# Minibinder design against a Zn-ribbon domain-containing OB-fold protein

The target is a Zn-ribbon domain-containing OB-fold protein.

Target sequence: MTTVTTGQAQQYAKPLPRATPDSEPYWQHLKEHRLHIQRCTGCGKFRMYPRPMCDQCYSFEHEWVPASGKGTIYSWGVVHQPVHPAWREEFPFAIVEVELEEGVRLRATMVDVPSEQLSIGMPVEIVYDDVTDEVTLPRFRRAL

Starting binder sequence: QYFYIEFHGRDDPESAKRILVDFLQLQGADVSEDDFDAEDVYASQYDDDAYEYFSERFYDYLNQ

The two are predicted to dock like this:
């Protein structure tokens, strides 16, 4: 039996997110397999996704705080027909919105649960998917 | 075949908008939450003409 591996089979062909100056620390921590979220130092509010100003107290001062990566499913979308060719064999797929223990929400795909089995309140945890040498994407898996 | 996304979970139009925007960005579109109204996105799941319209707009974004 012969196993064949090609460079194309090992490449990530899907579109990649672009870091902005505000989001660069988030992506850098993901490459280290760590989740960090912004916290306003003016009022203490956590926020997701990165942005320069707090929407509660209007401060531009913030810090990056380690997060556990644990939470529960809040909502999700099931995509039945992707439009980009690299996603063609992935459908249907789900984007889950997870409410993290810290009280903010993070969206990513699930790695181990069919979309028909997703439910509100399902416990999940982050996993780190090194899709290229330079980019790590967050995913979620069902927690025990 | 039309572009088709189902929204599930808590009844929250902002969640539906955020999920849609994330989906489009995963497909390579250069869009943000400011490009969409959450109530319109949420309502589109009940109106075939609105859904088709959103699908055509998203297709245009992907070809830019």
């Amino acid at each position: 039996m012969t196993t064949v591996t090609t460079g194309q089979a090992q490449q990530y062909a899907k579109p990649l997110p672009r870091a902005t100056p505000d989001s660069e620390p988030y992506w850098q921590h993901l490459k280290e397999h760590r989740l960090h979220i912004q916290r306003c130092t003016g009022c203490g509010k956590f926020r997701m996704y990165p942005r320069p100003m707090c929407d509660q107290c209007y401060s531009f001062e913030h810090e990056w705080v380690p997060a556990s990566g644990k939470g529960t499913i809040y909502s999700w979308g099931v995509v039945h027909q992707p439009v980009h060719p690299a996603w063609r064999e992935e459908f249907p797929f789900a984007i889950v919105e997870v409410e993290l223990e810290e009280g903010v929400r993070l969206r990513a795909t699930m790695v181990d649960v069919p979309s028909e089995q997703l439910s509100i309140g399902m416990p999940v945890e982050i996993v780190y998917d090194d899709v290229t040498d330079e980019v790590t994407l967050p995913r979620f898996r069902r927690a025990l | 075949q039309y572009f088709y996304i189902e929204f599930h979970g808590r009844d929250d139009p902002e969640s539906a908008k955020r999920i849609l925007v994330d989906f489009l960005q995963l497909q390579g579109a250069d869009v943000s939450e400011d490009d969409f109204d959450a109530e319109d996105v949420y309502a589109s799941q009940y109106d075939d003409d609105a859904y088709e319209y959103f699908s055509e707009r998203f297709y245009d974004y992907l070809n830019q």

All structures and effects on binding come from a structure prediction model and its assessment of the interface, not from measurement.

## Variant 1

The predicted effect of p.Phe3Pro/p.Gln25Arg is positive, and this variant becomes the parent sequence. Neither new residue does more than graze the target, but binder Tyr2 and Tyr4 gain contacts with target Gln81. Proline may stiffen the binder's N-terminal loop helpfully, although its contribution cannot be separated from the arginine's.

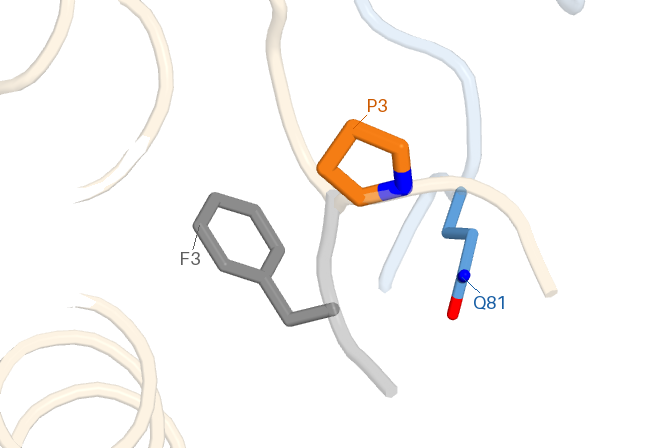
p.Phe3Pro beside target Gln81, with the old binder overlaid on the new pose (old side chain gray, new orange, target blue). Throughout, dashed lines are the polar contacts of just the one model drawn; the discussion ignores those that don't recur across predictions.

## Variant 2

For p.Gly9Ser/p.Arg18Tyr/p.Gln27Asn, the predicted effect is neutral, so the parent sequence stays. In binder helix 1, Tyr18 gives up a salt bridge to target Glu97 but removes a positive charge near target Arg105 and Arg107, changes that may cancel. Binder Asn27 still touches target Trp87 but loses glutamine's hydrogen bonds to the target backbone.

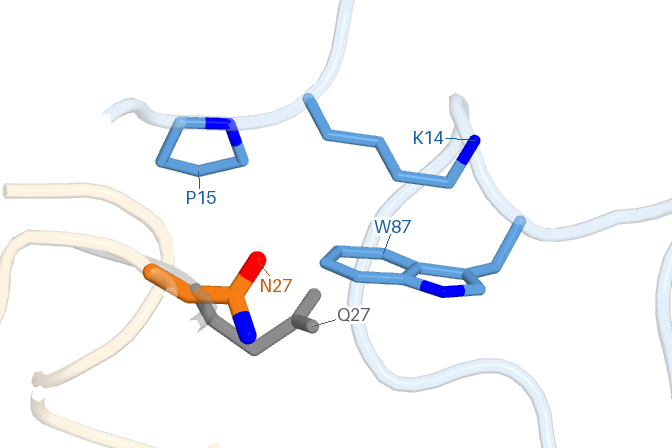
Overlay of p.Gln27Asn near target Lys14, Pro15 and Trp87.

## Variant 3

The pair p.Asp22Phe/p.Gln27Phe leaves the prediction essentially unchanged and is not kept. Binder Phe22 loses the salt bridge to target Arg107 and reaches target Ala108, while binder Phe27 rests on target Trp87 without hydrogen bonding. Nonpolar contact may make up for the lost polar interactions.

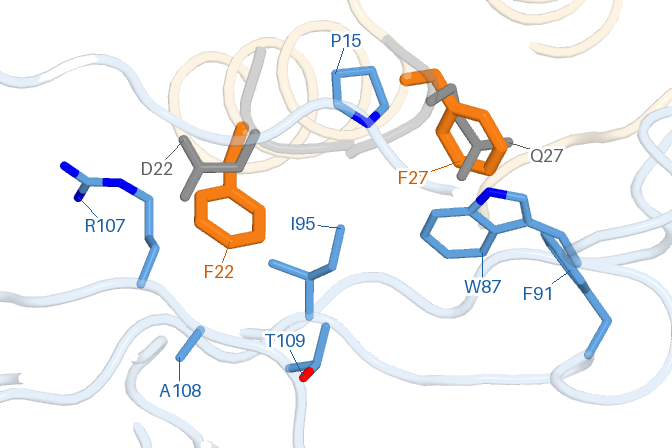
p.Asp22Phe/p.Gln27Phe with target Trp87, Ile95, Arg107 and Ala108.

## Variant 4

With p.Asp22Phe/p.Leu26Met/p.Gln27Phe, the predicted effect is again neutral. Binder Met26 exchanges leucine's partners, target Trp87 and Ile95, for target Lys14, Phe93 and Thr109. This end of helix 1 appears to accept several packing arrangements.

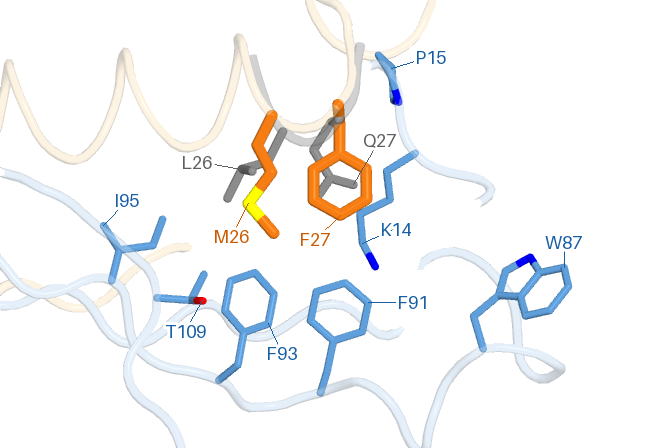
p.Leu26Met/p.Gln27Phe among target Lys14, Trp87, Phe93 and Thr109.

## Variant 5

The substitutions p.Ile5Val/p.Leu62Asn have a strongly negative predicted effect. On the binder's strand, the shorter Val5 keeps target Gly77 but no longer reaches target Val79. In binder helix 3, polar Asn62 loses leucine's contact with target Val83. Either hydrophobic loss could be responsible.

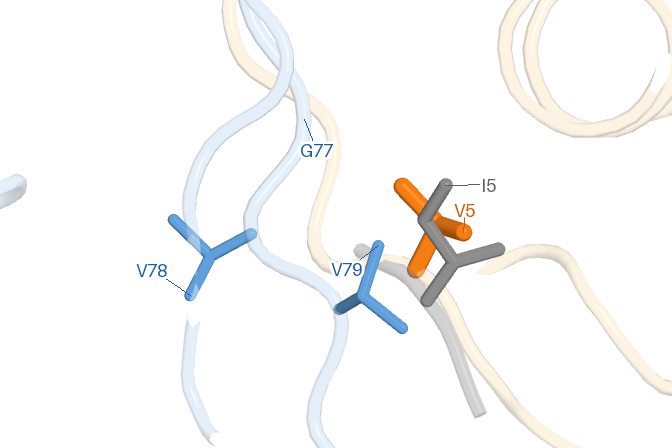
p.Ile5Val against target Gly77, Val78 and Val79.

## Variant 6

The predicted effect of p.Glu6Gln/p.Phe23Tyr is neutral. Binder Gln6 preserves the backbone pairing with target Val78 and the hydrogen bond to target His80, suggesting that a charge is unnecessary here. Binder Tyr23 stays on target Val79 and adds a hydrogen bond to the backbone of target Gln81, without evident benefit.

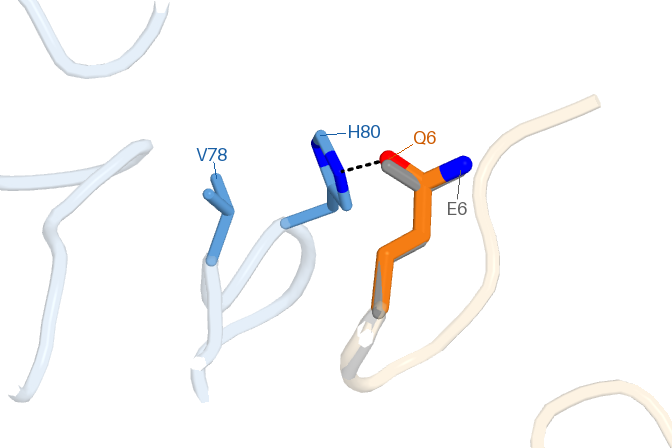
p.Glu6Gln beside target Val78 and His80.

## Variant 7

For p.Tyr4Arg/p.Ile19Tyr, the predicted effect is strongly negative, and the binder can no longer be placed reliably. In the parent sequence, Ile19 of helix 1 sits against target Ser75, Trp76 and Ile95. Tyrosine may be too bulky there, although the arginine in the binder's loop could also contribute.

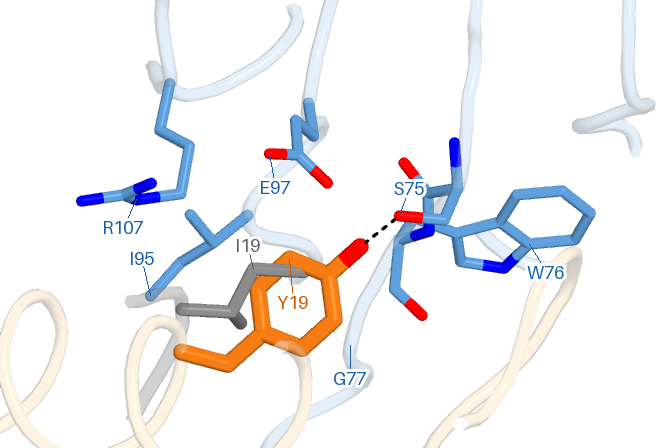
p.Ile19Tyr with target Ser75, Trp76, Ile95 and Glu97.

## Variant 8

Introducing p.Ile5Leu/p.Gln27Arg has a negative predicted effect. Binder Leu5 still touches target Gly77 and Val79. Binder Arg27 lies against target Val83, losing glutamine's hydrogen bonds and its packing with target His84 and Trp87. Earlier variants tolerate losing those bonds, so the added charge or leucine's different branching may matter more.

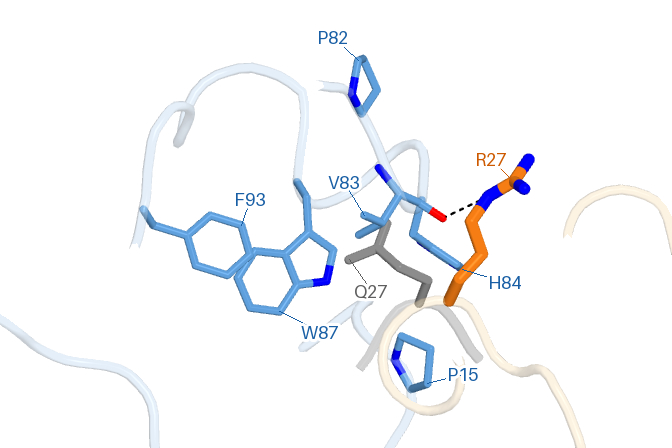
p.Gln27Arg near target Val83, His84 and Trp87.

## Variant 9

The combination p.Leu26Tyr/p.Tyr61Trp/p.Leu62Asn is strongly negative in its predicted effect. The binder shifts, and its residue 26 leaves target Trp87 and Ile95 for target Tyr26, Trp27 and Tyr49. Binder position 61 has no stable contact before or after, and binder Asn62 again loses target Val83. The bulkier residue 26 may drive the shift, but it is not tested alone.

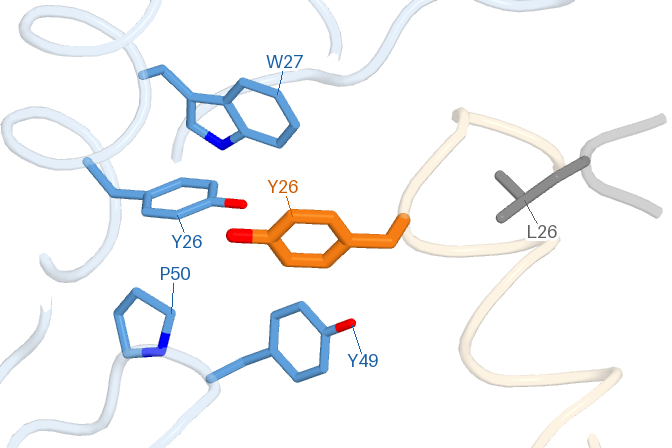
Overlay of binder p.Leu26Tyr near target Tyr26, Trp27, Tyr49 and Pro50.

## Variant 10

With p.Tyr2Leu/p.Tyr4Leu/p.Asp22Glu, the predicted effect is positive, and all three substitutions enter the parent sequence. Binder Leu4 keeps its backbone pairing with target His80 while its side chain moves from target Gln81 to Val83, plausibly a better hydrophobic match. Binder Leu2 retains tyrosine's contacts. Binder Glu22 still lies against target Ile95 and Arg107, though without the salt bridge.

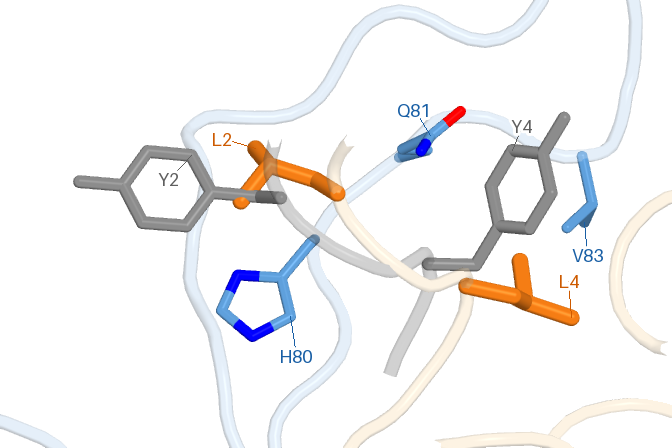
p.Tyr2Leu/p.Tyr4Leu beside target His80, Gln81 and Val83.

## Variant 11

Against the new parent sequence, p.Leu4Tyr/p.Asp12Thr has a negative predicted effect. Binder residue 4 loses its packing with target Val83. In the loop after the binder's strand, Thr12 makes neither aspartate's hydrogen bond to target Tyr74 nor its salt bridge to target Arg105. Both changes may contribute.

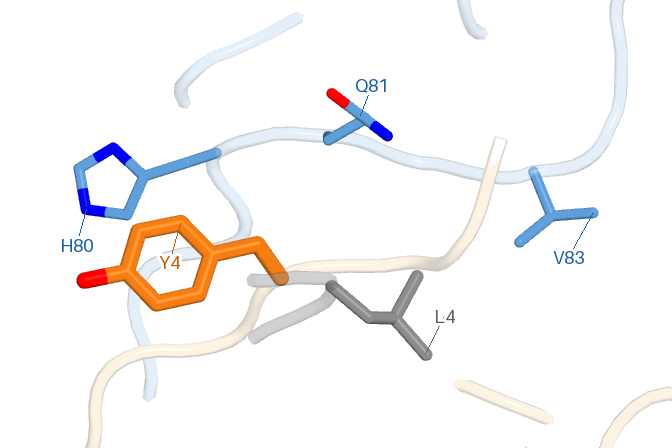
p.Leu4Tyr with target His80, Gln81 and Val83.

## Variant 12

The predicted effect of p.Arg10Gly/p.Asp12Leu is negative. Binder Gly10 pairs with the backbone of target Tyr74 but has no side chain to replace arginine's packing against that residue and target Ile120. Binder Leu12, like threonine, loses target Tyr74 and Arg105, which suggests that aspartate's carboxylate is useful.

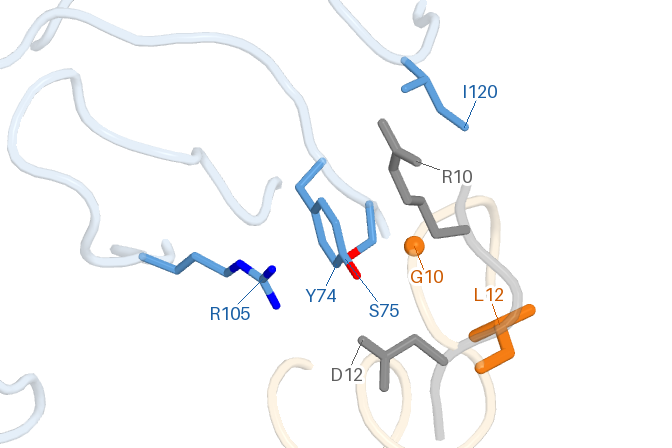
p.Arg10Gly/p.Asp12Leu near target Tyr74, Ser75, Arg105 and Ile120.

## Variant 13

Together, p.Leu4Gln/p.His8Leu/p.Tyr51His give a negative predicted effect. Backbone pairing survives, but binder residue 4 loses target Val83, residue 8 on the strand loses target Val78, and residue 51 in helix 3 loses target Gln81. Side-chain packing seems to matter beyond the pairing itself.

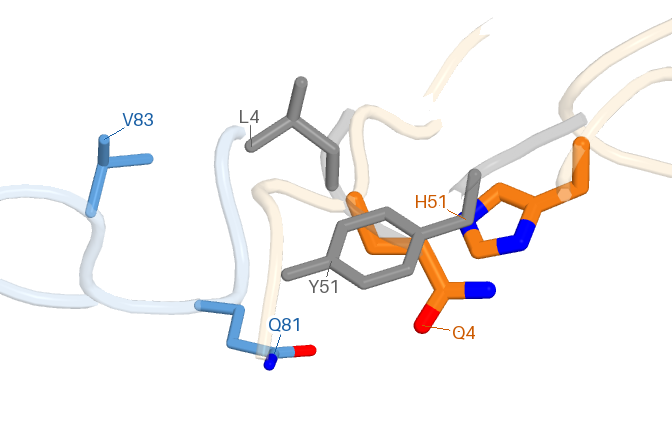
p.Leu4Gln/p.Tyr51His beside target Gln81 and Val83.

## Variant 14

For p.Gly9Asn/p.Arg18Gln, the predicted effect is negative. Binder Gln18 trades the salt bridge with target Glu97 for a hydrogen bond to target Arg107, and binder Asn9 only brushes target Ser75. Variant 2 loses the same bridge without a net penalty, so these contacts do not fully explain the result.

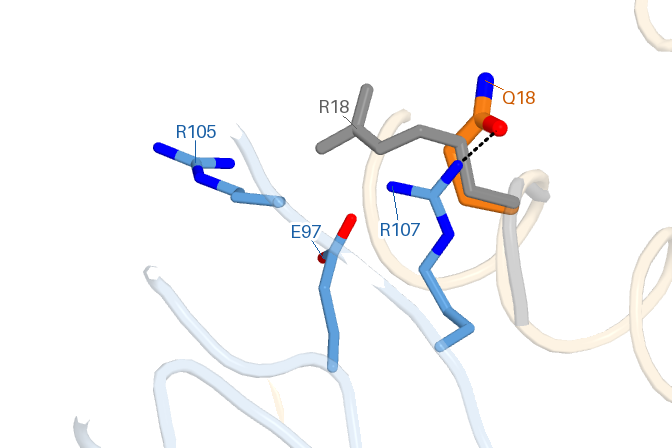
p.Arg18Gln among target Glu97, Arg105 and Arg107.

## Variant 15

The substitutions p.Leu2Asn/p.His8Asn/p.Ile19Leu produce a strongly negative predicted effect. Binder Asn2 and Asn8 keep their backbone hydrogen bonds but lose packing with target His80 and Val78, respectively. Binder Leu19 exchanges target Ser75 for Val96. Thinner packing along the strand, a poorer fit at position 19, or both could account for the drop.

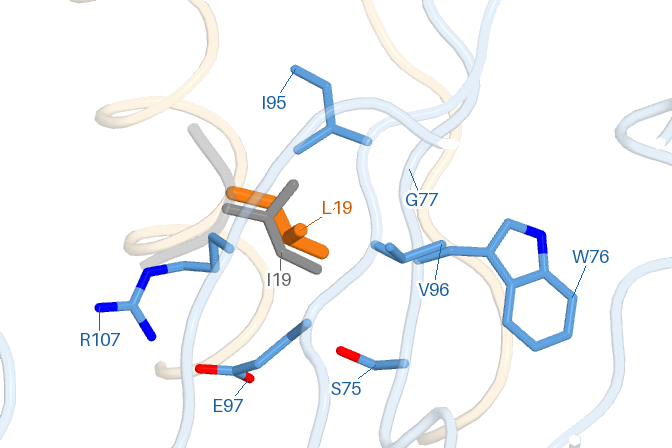
p.Ile19Leu against target Ser75, Trp76, Ile95, Val96 and Glu97.

## Variant 16

The prediction hardly moves with p.Asp11Ala/p.Gln27Tyr/p.Phe54Tyr, and the parent sequence stays. Binder Tyr27 keeps target Trp87 and adds Val83, again suggesting room for an aromatic ring. Binder positions 11 and 54 make little or no contact before or after.

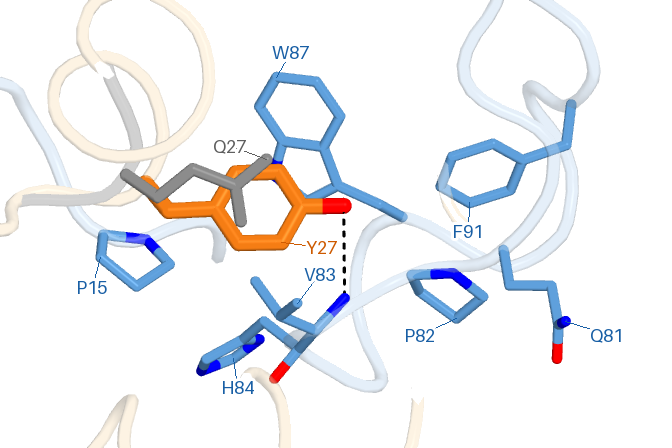
p.Gln27Tyr near target Val83, His84 and Trp87.

## Variant 17

With p.Glu6His/p.Ile19Tyr/p.Phe23Tyr, the predicted effect is strongly negative, and no dependable binding arrangement emerges. Binder Tyr23 is tolerated in variant 6, whereas Tyr19 also accompanies the uncertain placement in variant 7. Crowding where isoleucine meets target Trp76 and Ile95 is thus a likely cause, though binder His6 cannot be excluded.

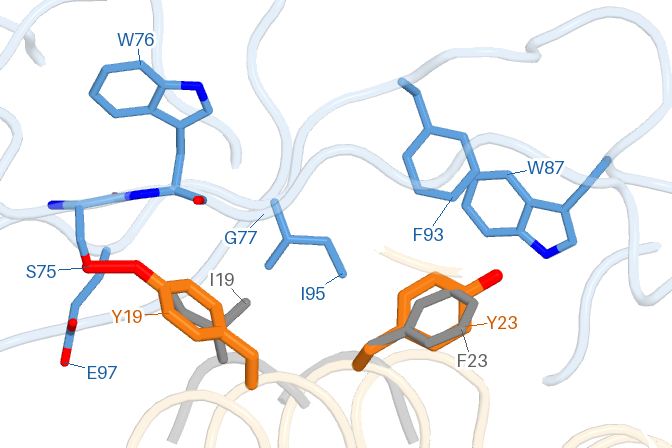
p.Ile19Tyr/p.Phe23Tyr with target Trp76, Trp87, Phe93 and Ile95.

## Final design

The best design is variant 10, which is predicted to bind far better than the start. It carries p.Tyr2Leu/p.Phe3Pro/p.Tyr4Leu/p.Asp22Glu/p.Gln25Arg, and its interface is modelled with confidence.

Final binder sequence: QLPLIEFHGRDDPESAKRILVEFLRLQGADVSEDDFDAEDVYASQYDDDAYEYFSERFYDYLNQ

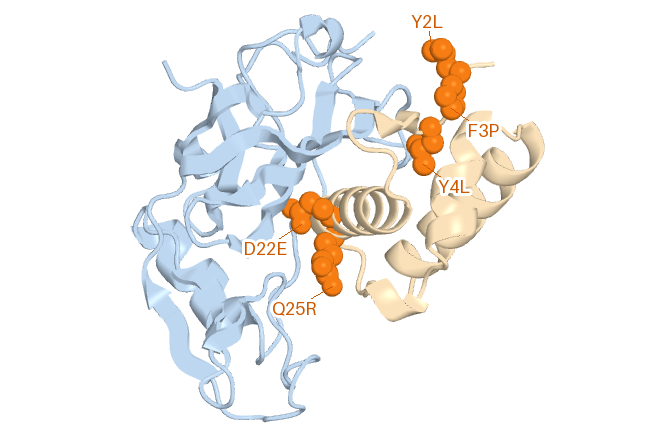
The final complex, with the target pale blue, the binder pale orange and side chains that differ from the start as orange spheres.

## What the target wants from a binder

Every variant combines substitutions, so preferences at single positions are inferences. The predictions favor a binder strand whose backbone at positions 4, 6 and 8 pairs with target His80, Val78 and Trp76. They also favor close side-chain packing along it: binder Leu2 and Pro3 on target His80, Leu4 on target Val83, Ile5 on target Gly77 and Val79, and His8 on target Trp76 and Val78.

In the following binder loop, they favor the long Arg10 against target Tyr74 and Ile120, and acidic Asp12 beside target Arg105. In binder helix 1, they favor branched, nonpolar Ile19 against target Trp76 and Ile95, and an aromatic residue 23 on target Val79. Binder position 22 accepts acidic or aromatic side chains, and position 27 accepts amides or aromatics.

The predictions argue most strongly against binders with tyrosine or leucine at 19, valine at 5, tyrosine at 26, or asparagine at 2, 8 or 62. Polar replacements for Leu4, arginine at 27 and loss of the acid at 12 also accompany weaker predicted binding.